A nanobody against ribosomal protein uL18

The target is bacterial large ribosomal subunit protein uL18, or possibly one domain of it: MPTKIEARLKRKNRIRKKLSGTTERPRLTVYKSLKHIYAQVVDDTTGKTLAFASSLSKDLKGQDEGDKKADAKRVGALIAQKCKAANVEAVVFDRNGFPYHGRIAAVADAAREAGLKF

The starting binder is a nanobody of 121 residues: QVQLQESGGGLVQAGGSLRLSCTYSGQTSNIIYVGWFRQAPGKERETVATIFFADNYAQYADAVKGRFTISRDNAKDTVYLEMNSLKPEDTAVYYCASSQYISSDRGRMNWGQGTQVTVSS

Structure prediction before any mutation:
């Protein structure tokens, strides 16, 4: 069996071959570390970041009383709010080679619940 | 594009200290994070430390935890790597690099030229 790292790289490669963000439908990508989760919405045609959120964002200060999955849900809601402020309604989701479960799924689900389409 | 310039490398005795500087310029509003990386002869380039610009969150390789500190001076457009308790195995070319993406895709990072750090026993 491939190692966890090798499996993630294979998933990332397959997704990246078919997935790219545009000005009209930018790319929502995610990254998780041991303690934190980050979300970025990027226009791949210009390389410009249109929205960014993390579990350490000052916009989430005073709401951080949950576990890592709760932090991921808050990041998902926050990235959707920032997208709305930037007139971004729809994205393509790039799970950055991570499996679609746990904190990654929590970011995506919360972003959808907050109105971001993908 | 972002341009990066490293400085502060040199020769130091084991147990000594150095402070590396990475000055960045250009389209710096796009920077999501800056990292320090190192490459010893015959080895692959490895991450030493990273700092995210949005929240100054720092992460370190296990080999340098407690000895190295990454920090940022926004007013000087500079990221530092303070290296203490240096060991011969820290000998490497040290690179700084910036990314406009939260992924670790090194092929899309902007790299500095590198600065040599040599730790003598």
């Amino acid at each position: 069996m491939p190692t966890k790292i090798e499996a993630r790289l294979k998933r990332k490669n397959r997704i990246r071959k078919k997935l790219s963000g545009t000005t009209e439908r930018p790319r929502l990508t995610v990254y998780k570390s041991l303690k934190h989760i980050y979300a970025q919405v990027v226009d791949d045609t210009t390389g410009k970041t249109l929205a960014f959120a993390s579990s350490l964002s000052k916009d989430l200060k005073g709401q951080d009383e949950g576990d890592k999955k709760a932090d991921a849900k808050r990041v998902g809601a926050l990235i959707a709010q920032k997208c709305k402020a930037a007139n971004v309604e729809a994205v393509v989701f790039d799970r950055n080679g991570f499996p679609y479960h746990g904190r990654i799924a929590a970011v995506a689900d919360a972003a959808r619940e907050a109105g971001l389409k993908f | 594009q972002v341009q990066l310039q490293e400085s502060g490398g040199g020769l130091v005795q084991a147990g000594g200290s150095l402070r590396l500087s990475c000055t960045y310029s250009g389209q710096t509003s796009n920077i999501i994070y800056v990292g320090w990386f190192r490459q010893a002869p015959g080895k692959e380039r490895e991450t030493v430390a990273t700092i995210f610009f949005a929240d100054n969150y720092a992460q370190y390789a296990d080999a340098v935890k407690g000895r190295f500190t990454i920090s940022r001076d926004n007013a000087k457009d500079t990221v530092y790597l303070e290296m203490n308790s240096l060991k011969p195995e820290d000998t490497a070319v040290y690179y700084c690099a910036s990314s406009q993406y939260i992924s670790s895709d090194r092929g899309r990072m902007n790299w500095g030229q590198g600065t040599q750090v040599t730790v003598s026993s």

The site is a face of the target's β-sheet and the adjoining loops. The nanobody's CDR3 lies on the strands, where Ile102 sits among the target's Thr29, Val30, Tyr31, Tyr38, Ala39, Gln40 and Phe52. The backbones of binder residues Gln100 and Ile102 hydrogen-bond to the target's Gln40. CDR2 covers target residues His36, Tyr38, Phe52, Ser54 and Leu56, and Ile32 of CDR1 also meets the target's Phe52.

Residues are numbered sequentially along each chain, not by an antibody scheme. All structures and outcomes here come from computation, and none was measured. Each round mutates the working design, the best so far, and is compared with it.

The first round combines Y57R in CDR2 with Y101M in CDR3, and the model finds the variant far less likely to bind. In the starting design, the binder's Tyr57 rests against the target's His36 and Leu56, and its Tyr101 against the target's Val42. With both rings gone, no reliable complex is predicted. The loss cannot be assigned to either mutation, and neither is kept.

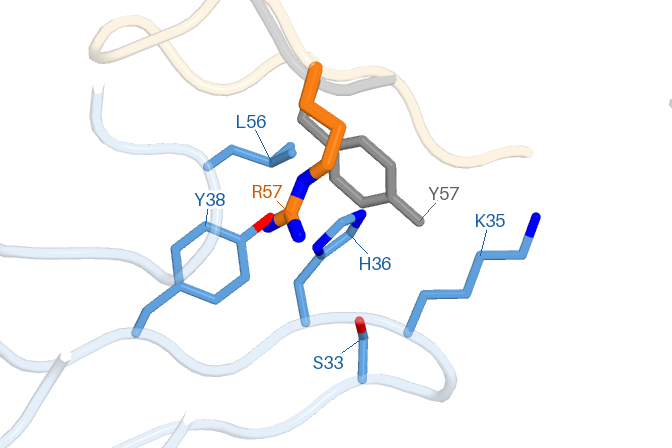
Y57R overlaid on the earlier pose near target His36 and Leu56, with the old side chain gray, the new one orange and target residues blue. Throughout, dashed lines are the polar contacts of just the one model drawn; the text follows the consensus of the predictions, so the two can differ.

With F52M in CDR2, predicted affinity increases. The binder's methionine packs against the target's Tyr38, as the phenylalanine did, and its flexible chain may fit that ring more easily. Elsewhere, the binder's Arg108 is no longer close to the like charge of the target's Arg16. Met52 enters the working design.

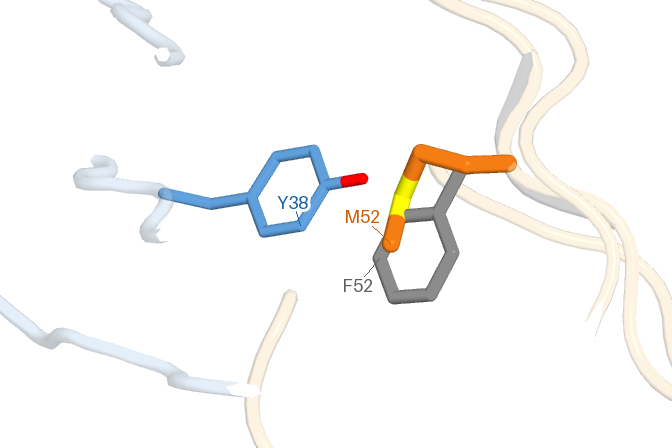
F52M beside target Tyr38, with the old binder overlaid on the new pose.

S103N, in CDR3, leaves predicted affinity essentially unchanged. The serine only grazes the target's Asn96, whereas the asparagine packs against it and hydrogen-bonds to the target's Thr29 and the backbone of Val30. The contacts do not explain why this brings no gain. The working design keeps its serine.

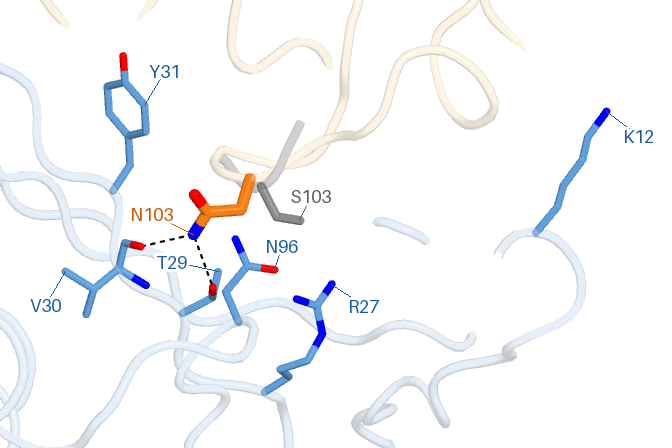
S103N among target Thr29, Val30 and Asn96.

At the next CDR3 position, S104R is predicted to be helpful. The serine makes only glancing contact with the target's Leu9, while the arginine lies against the target's Tyr31. A long side chain ending in a flat, charged group is well suited to an aromatic face, which may outweigh the accompanying loss of contact between the binder's Ile32 and the target's Gln40. Arg104 is carried forward.

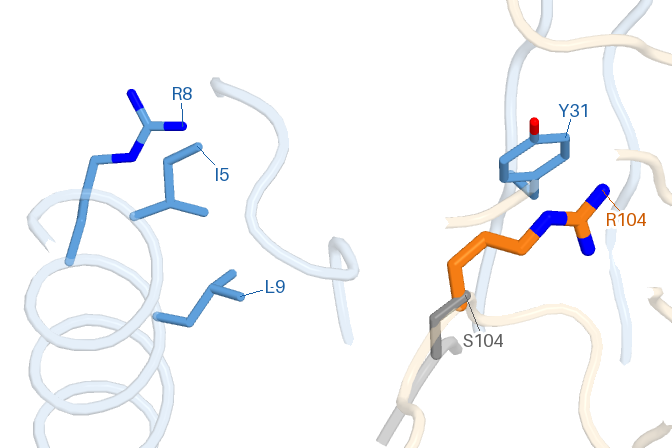
S104R near target Leu9 and Tyr31.

I102V makes binding much less likely, by the model. The binder's isoleucine is nested among the target's Thr29, Val30, Tyr31, Tyr38, Gln40 and Phe52, and the valine variant cannot be placed with confidence. Valine is just one carbon smaller, so this hollow probably needs the reach of the longer side chain. Ile102 stays.

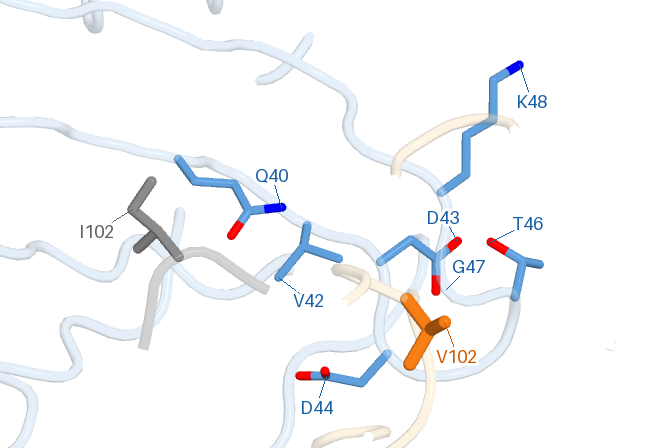
I102V overlaid on the earlier pose, with target Gln40, Val42 and Gly47.

Y101R, in CDR3, is predicted to be very harmful. The binder's tyrosine covers the target's Val42, and with arginine no dependable pose emerges. A flexible, charged chain is presumably a poor substitute for a ring on this nonpolar spot. The mutation is dropped.

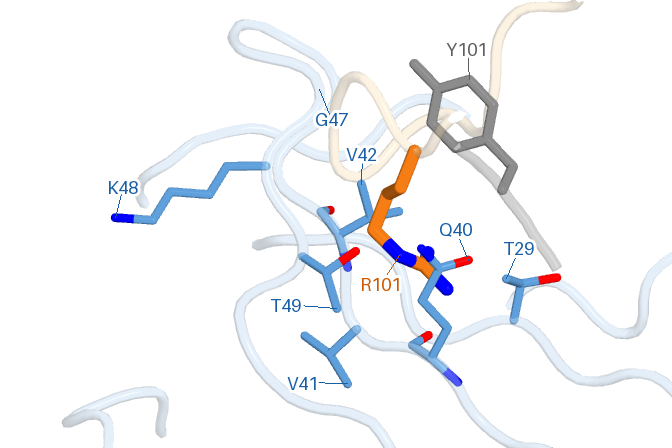
Y101R overlaid on the earlier pose near target Gln40, Val42 and Thr49.

Predicted affinity decreases with R104P. The proline packs against the target's Leu9 but gives up the arginine's contact with Tyr31, which suggests that the target's tyrosine is the more valuable partner. Proline also restricts the loop's backbone. Arg104 remains.

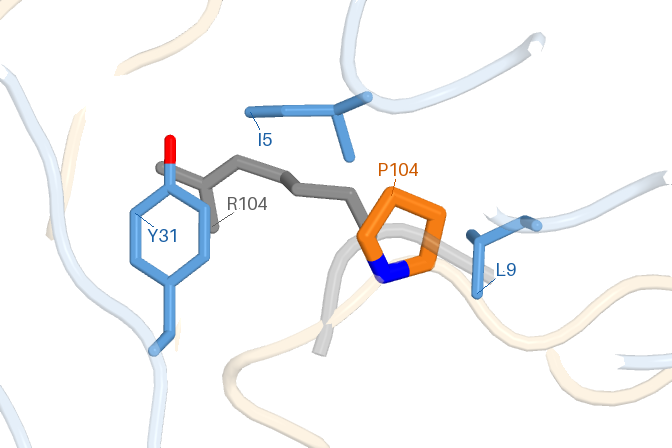
R104P with target Ile5, Leu9 and Tyr31.

Y101W leaves the nanobody far less likely to bind, according to the model. Tryptophan could in principle cover the target's Val42 as tyrosine does, yet the complex becomes uncertain. Aromatic character alone is apparently not enough, and the ring's size or its hydroxyl may matter. The tyrosine is retained.

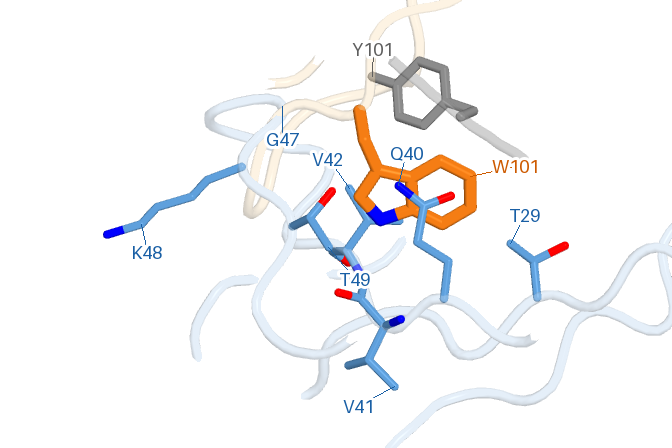
Y101W overlaid on the earlier pose beside target Val42, Gly47 and Thr49.

R104Y is predicted to be harmful. The new tyrosine does not take over the arginine's place against the target's Tyr31 and merely brushes the target's Asn96. A salt bridge between the binder's Arg108 and the target's Asp44 also disappears. Bulk seems not to replace arginine's shape and charge, and the working design is unchanged.

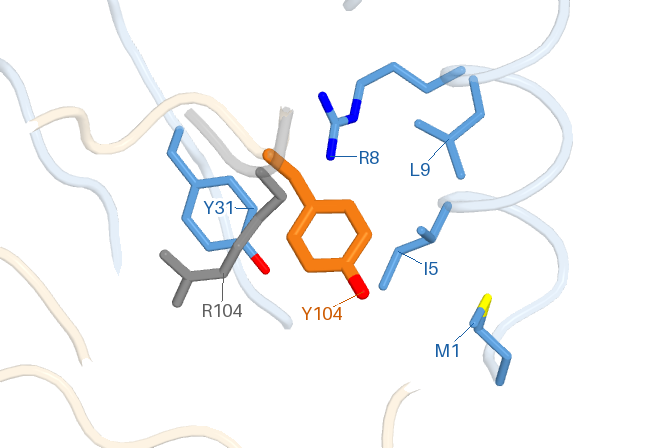
R104Y near target Arg8, Leu9 and Tyr31.

With Y57S in CDR2, the modelled likelihood of binding falls sharply. In the working design, Tyr57 spans the target's Ser33, His36 and Leu56, and the serine variant has no trustworthy pose. Serine keeps a hydroxyl but is probably too short to bridge these residues. It is not adopted.

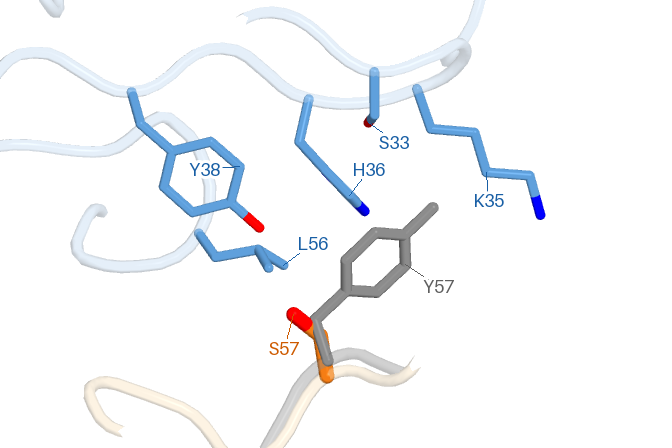
Y57S overlaid on the earlier pose near target Ser33, His36 and Leu56.

Y101P is predicted to do severe harm. The tyrosine's packing on the target's Val42 gives way to an unreliable complex. Proline may also distort the stretch between binder residues 100 and 102, whose backbones both bond to the target's Gln40, although the shortcoming it shares with arginine and tryptophan is simply the absence of tyrosine's shape. Tyr101 stays.

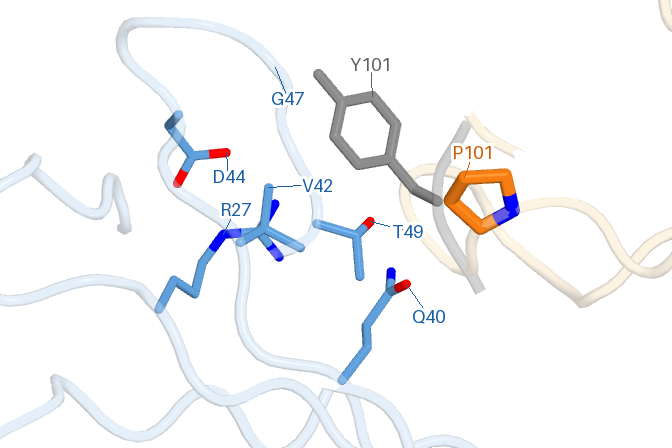
Y101P with target Gln40, Val42 and Gly47.

When the reversion M52F is paired with R104D, predicted affinity decreases greatly. The restored phenylalanine touches the target's Tyr31 as well as Tyr38. The aspartate, unlike the arginine, misses Tyr31, and instead packs on the target's Leu9 and forms a salt bridge and a backbone hydrogen bond with its Lys12. The whole nanobody shifts, parting its Ala54 from the target's Phe52 and its Tyr57 from the target's His36. The new salt bridge apparently cannot make up for this, though the two mutations' shares are unknown. Both are discarded.

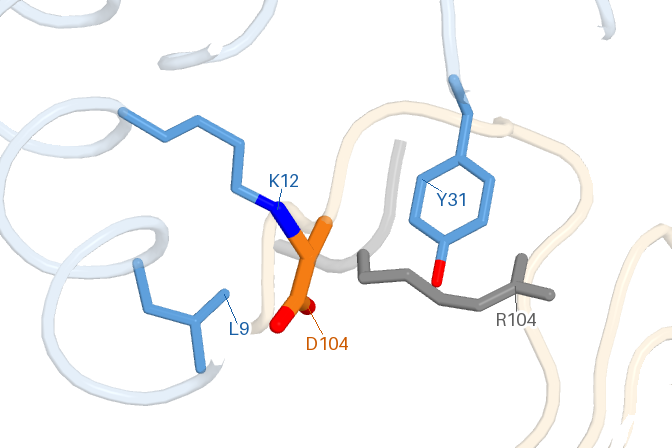
R104D near target Leu9, Lys12 and Tyr31.

By the model, Y57A makes the nanobody much less likely to bind. A methyl group replaces the ring that rests on the target's Ser33, His36 and Leu56, and no convincing pose is found. As with serine, the probable cause is lost packing surface. Tyr57 is kept.

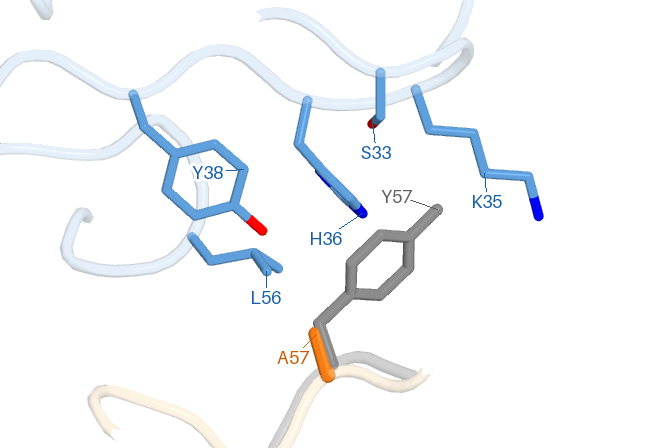
Y57A overlaid on the earlier pose beside target Ser33, His36 and Leu56.

Y57K is likewise predicted to be very harmful. Lysine has the length to approach the same target residues, but again the complex cannot be modelled with confidence. Together with serine and alanine, this suggests that the patch needs a broad, flat side chain, for which length is no substitute. The working design stands.

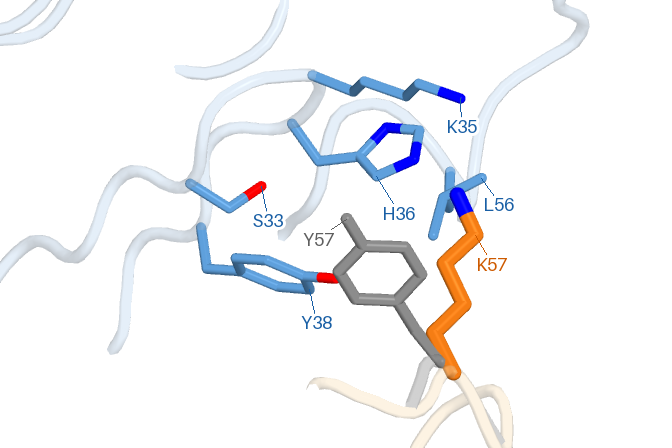
Y57K overlaid on the earlier pose near target Lys35, His36 and Leu56.

S103N returns, now in a design carrying Arg104, and predicted affinity increases. Where serine skims the target's Asn96, the asparagine hydrogen-bonds to the target's Arg27, Thr29, Asp94 and Asn96, and packs against Thr29 and Asn96. An amide both donates and accepts hydrogen bonds, which suits this mixed polar cluster. The binder's Ile32 also regains contact with the target's Gln40. Since the mutation made no difference beside Ser104, the neighbouring arginine may position the loop so that the amide finds better partners. Asn103 joins the working design.

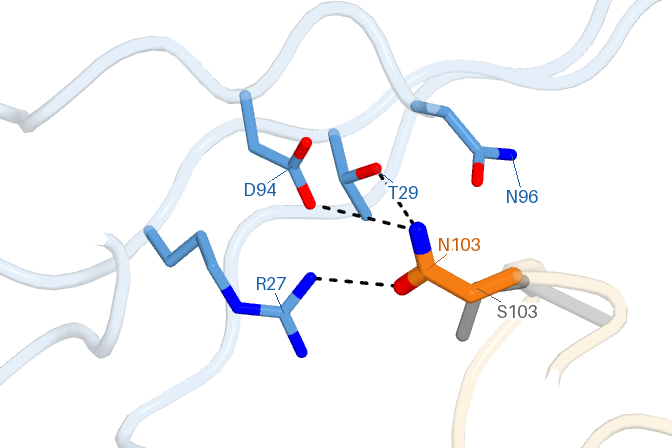
S103N among target Arg27, Thr29, Asp94 and Asn96.

Q59E in CDR2 and I102L in CDR3 are together predicted to be helpful. The glutamate keeps the glutamine's hydrogen bond to the target's Tyr31 and also packs against that residue. The leucine preserves the isoleucine's contacts, including the backbone bond to the target's Gln40, and reaches the target's Phe52, which the isoleucine had ceased to touch. The binder's Asn103 stops packing on the target's Thr29 but keeps its hydrogen bonds. A stronger acceptor for the tyrosine hydroxyl or a better-filled hollow could each explain the gain, so neither mutation can be credited alone. Both are kept.

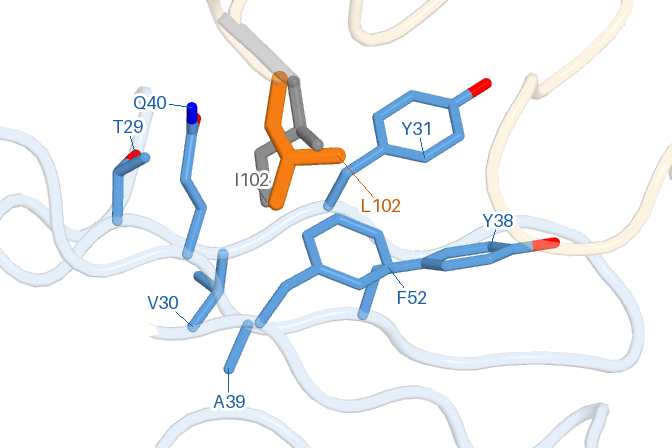
I102L among target Thr29, Tyr31, Tyr38, Gln40 and Phe52.

The best design overall carries F52M, Q59E, I102L, S103N and S104R. Its interface is modelled with confidence, and its predicted affinity is far higher than that of the starting nanobody.

Its sequence is: QVQLQESGGGLVQAGGSLRLSCTYSGQTSNIIYVGWFRQAPGKERETVATIMFADNYAEYADAVKGRFTISRDNAKDTVYLEMNSLKPEDTAVYYCASSQYLNRDRGRMNWGQGTQVTVSS

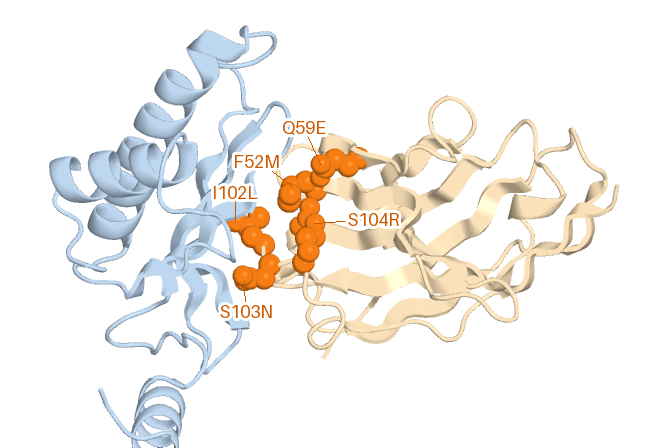
The final complex, with the target pale blue, the binder pale orange and the side chains that differ from the start as orange spheres.

For this target, the predictions favor a binder anchored at positions 57, 101 and 102. Tyr57 covers the target's His36 and Leu56, Tyr101 covers its Val42, and leucine or isoleucine at 102 fills the hollow on the sheet while the adjoining backbone bonds to the target's Gln40. Around these anchors, they favor methionine at 52 against the target's Tyr38, arginine at 104 against its Tyr31 and, alongside that arginine, asparagine at 103 in the polar cluster around its Asp94. Glutamate at 59 is supported only in company with Leu102. They disfavor small or positively charged residues at 57, every tested replacement for Tyr101, shortening 102 to valine, and substitutions at 104 that give up the target's Tyr31.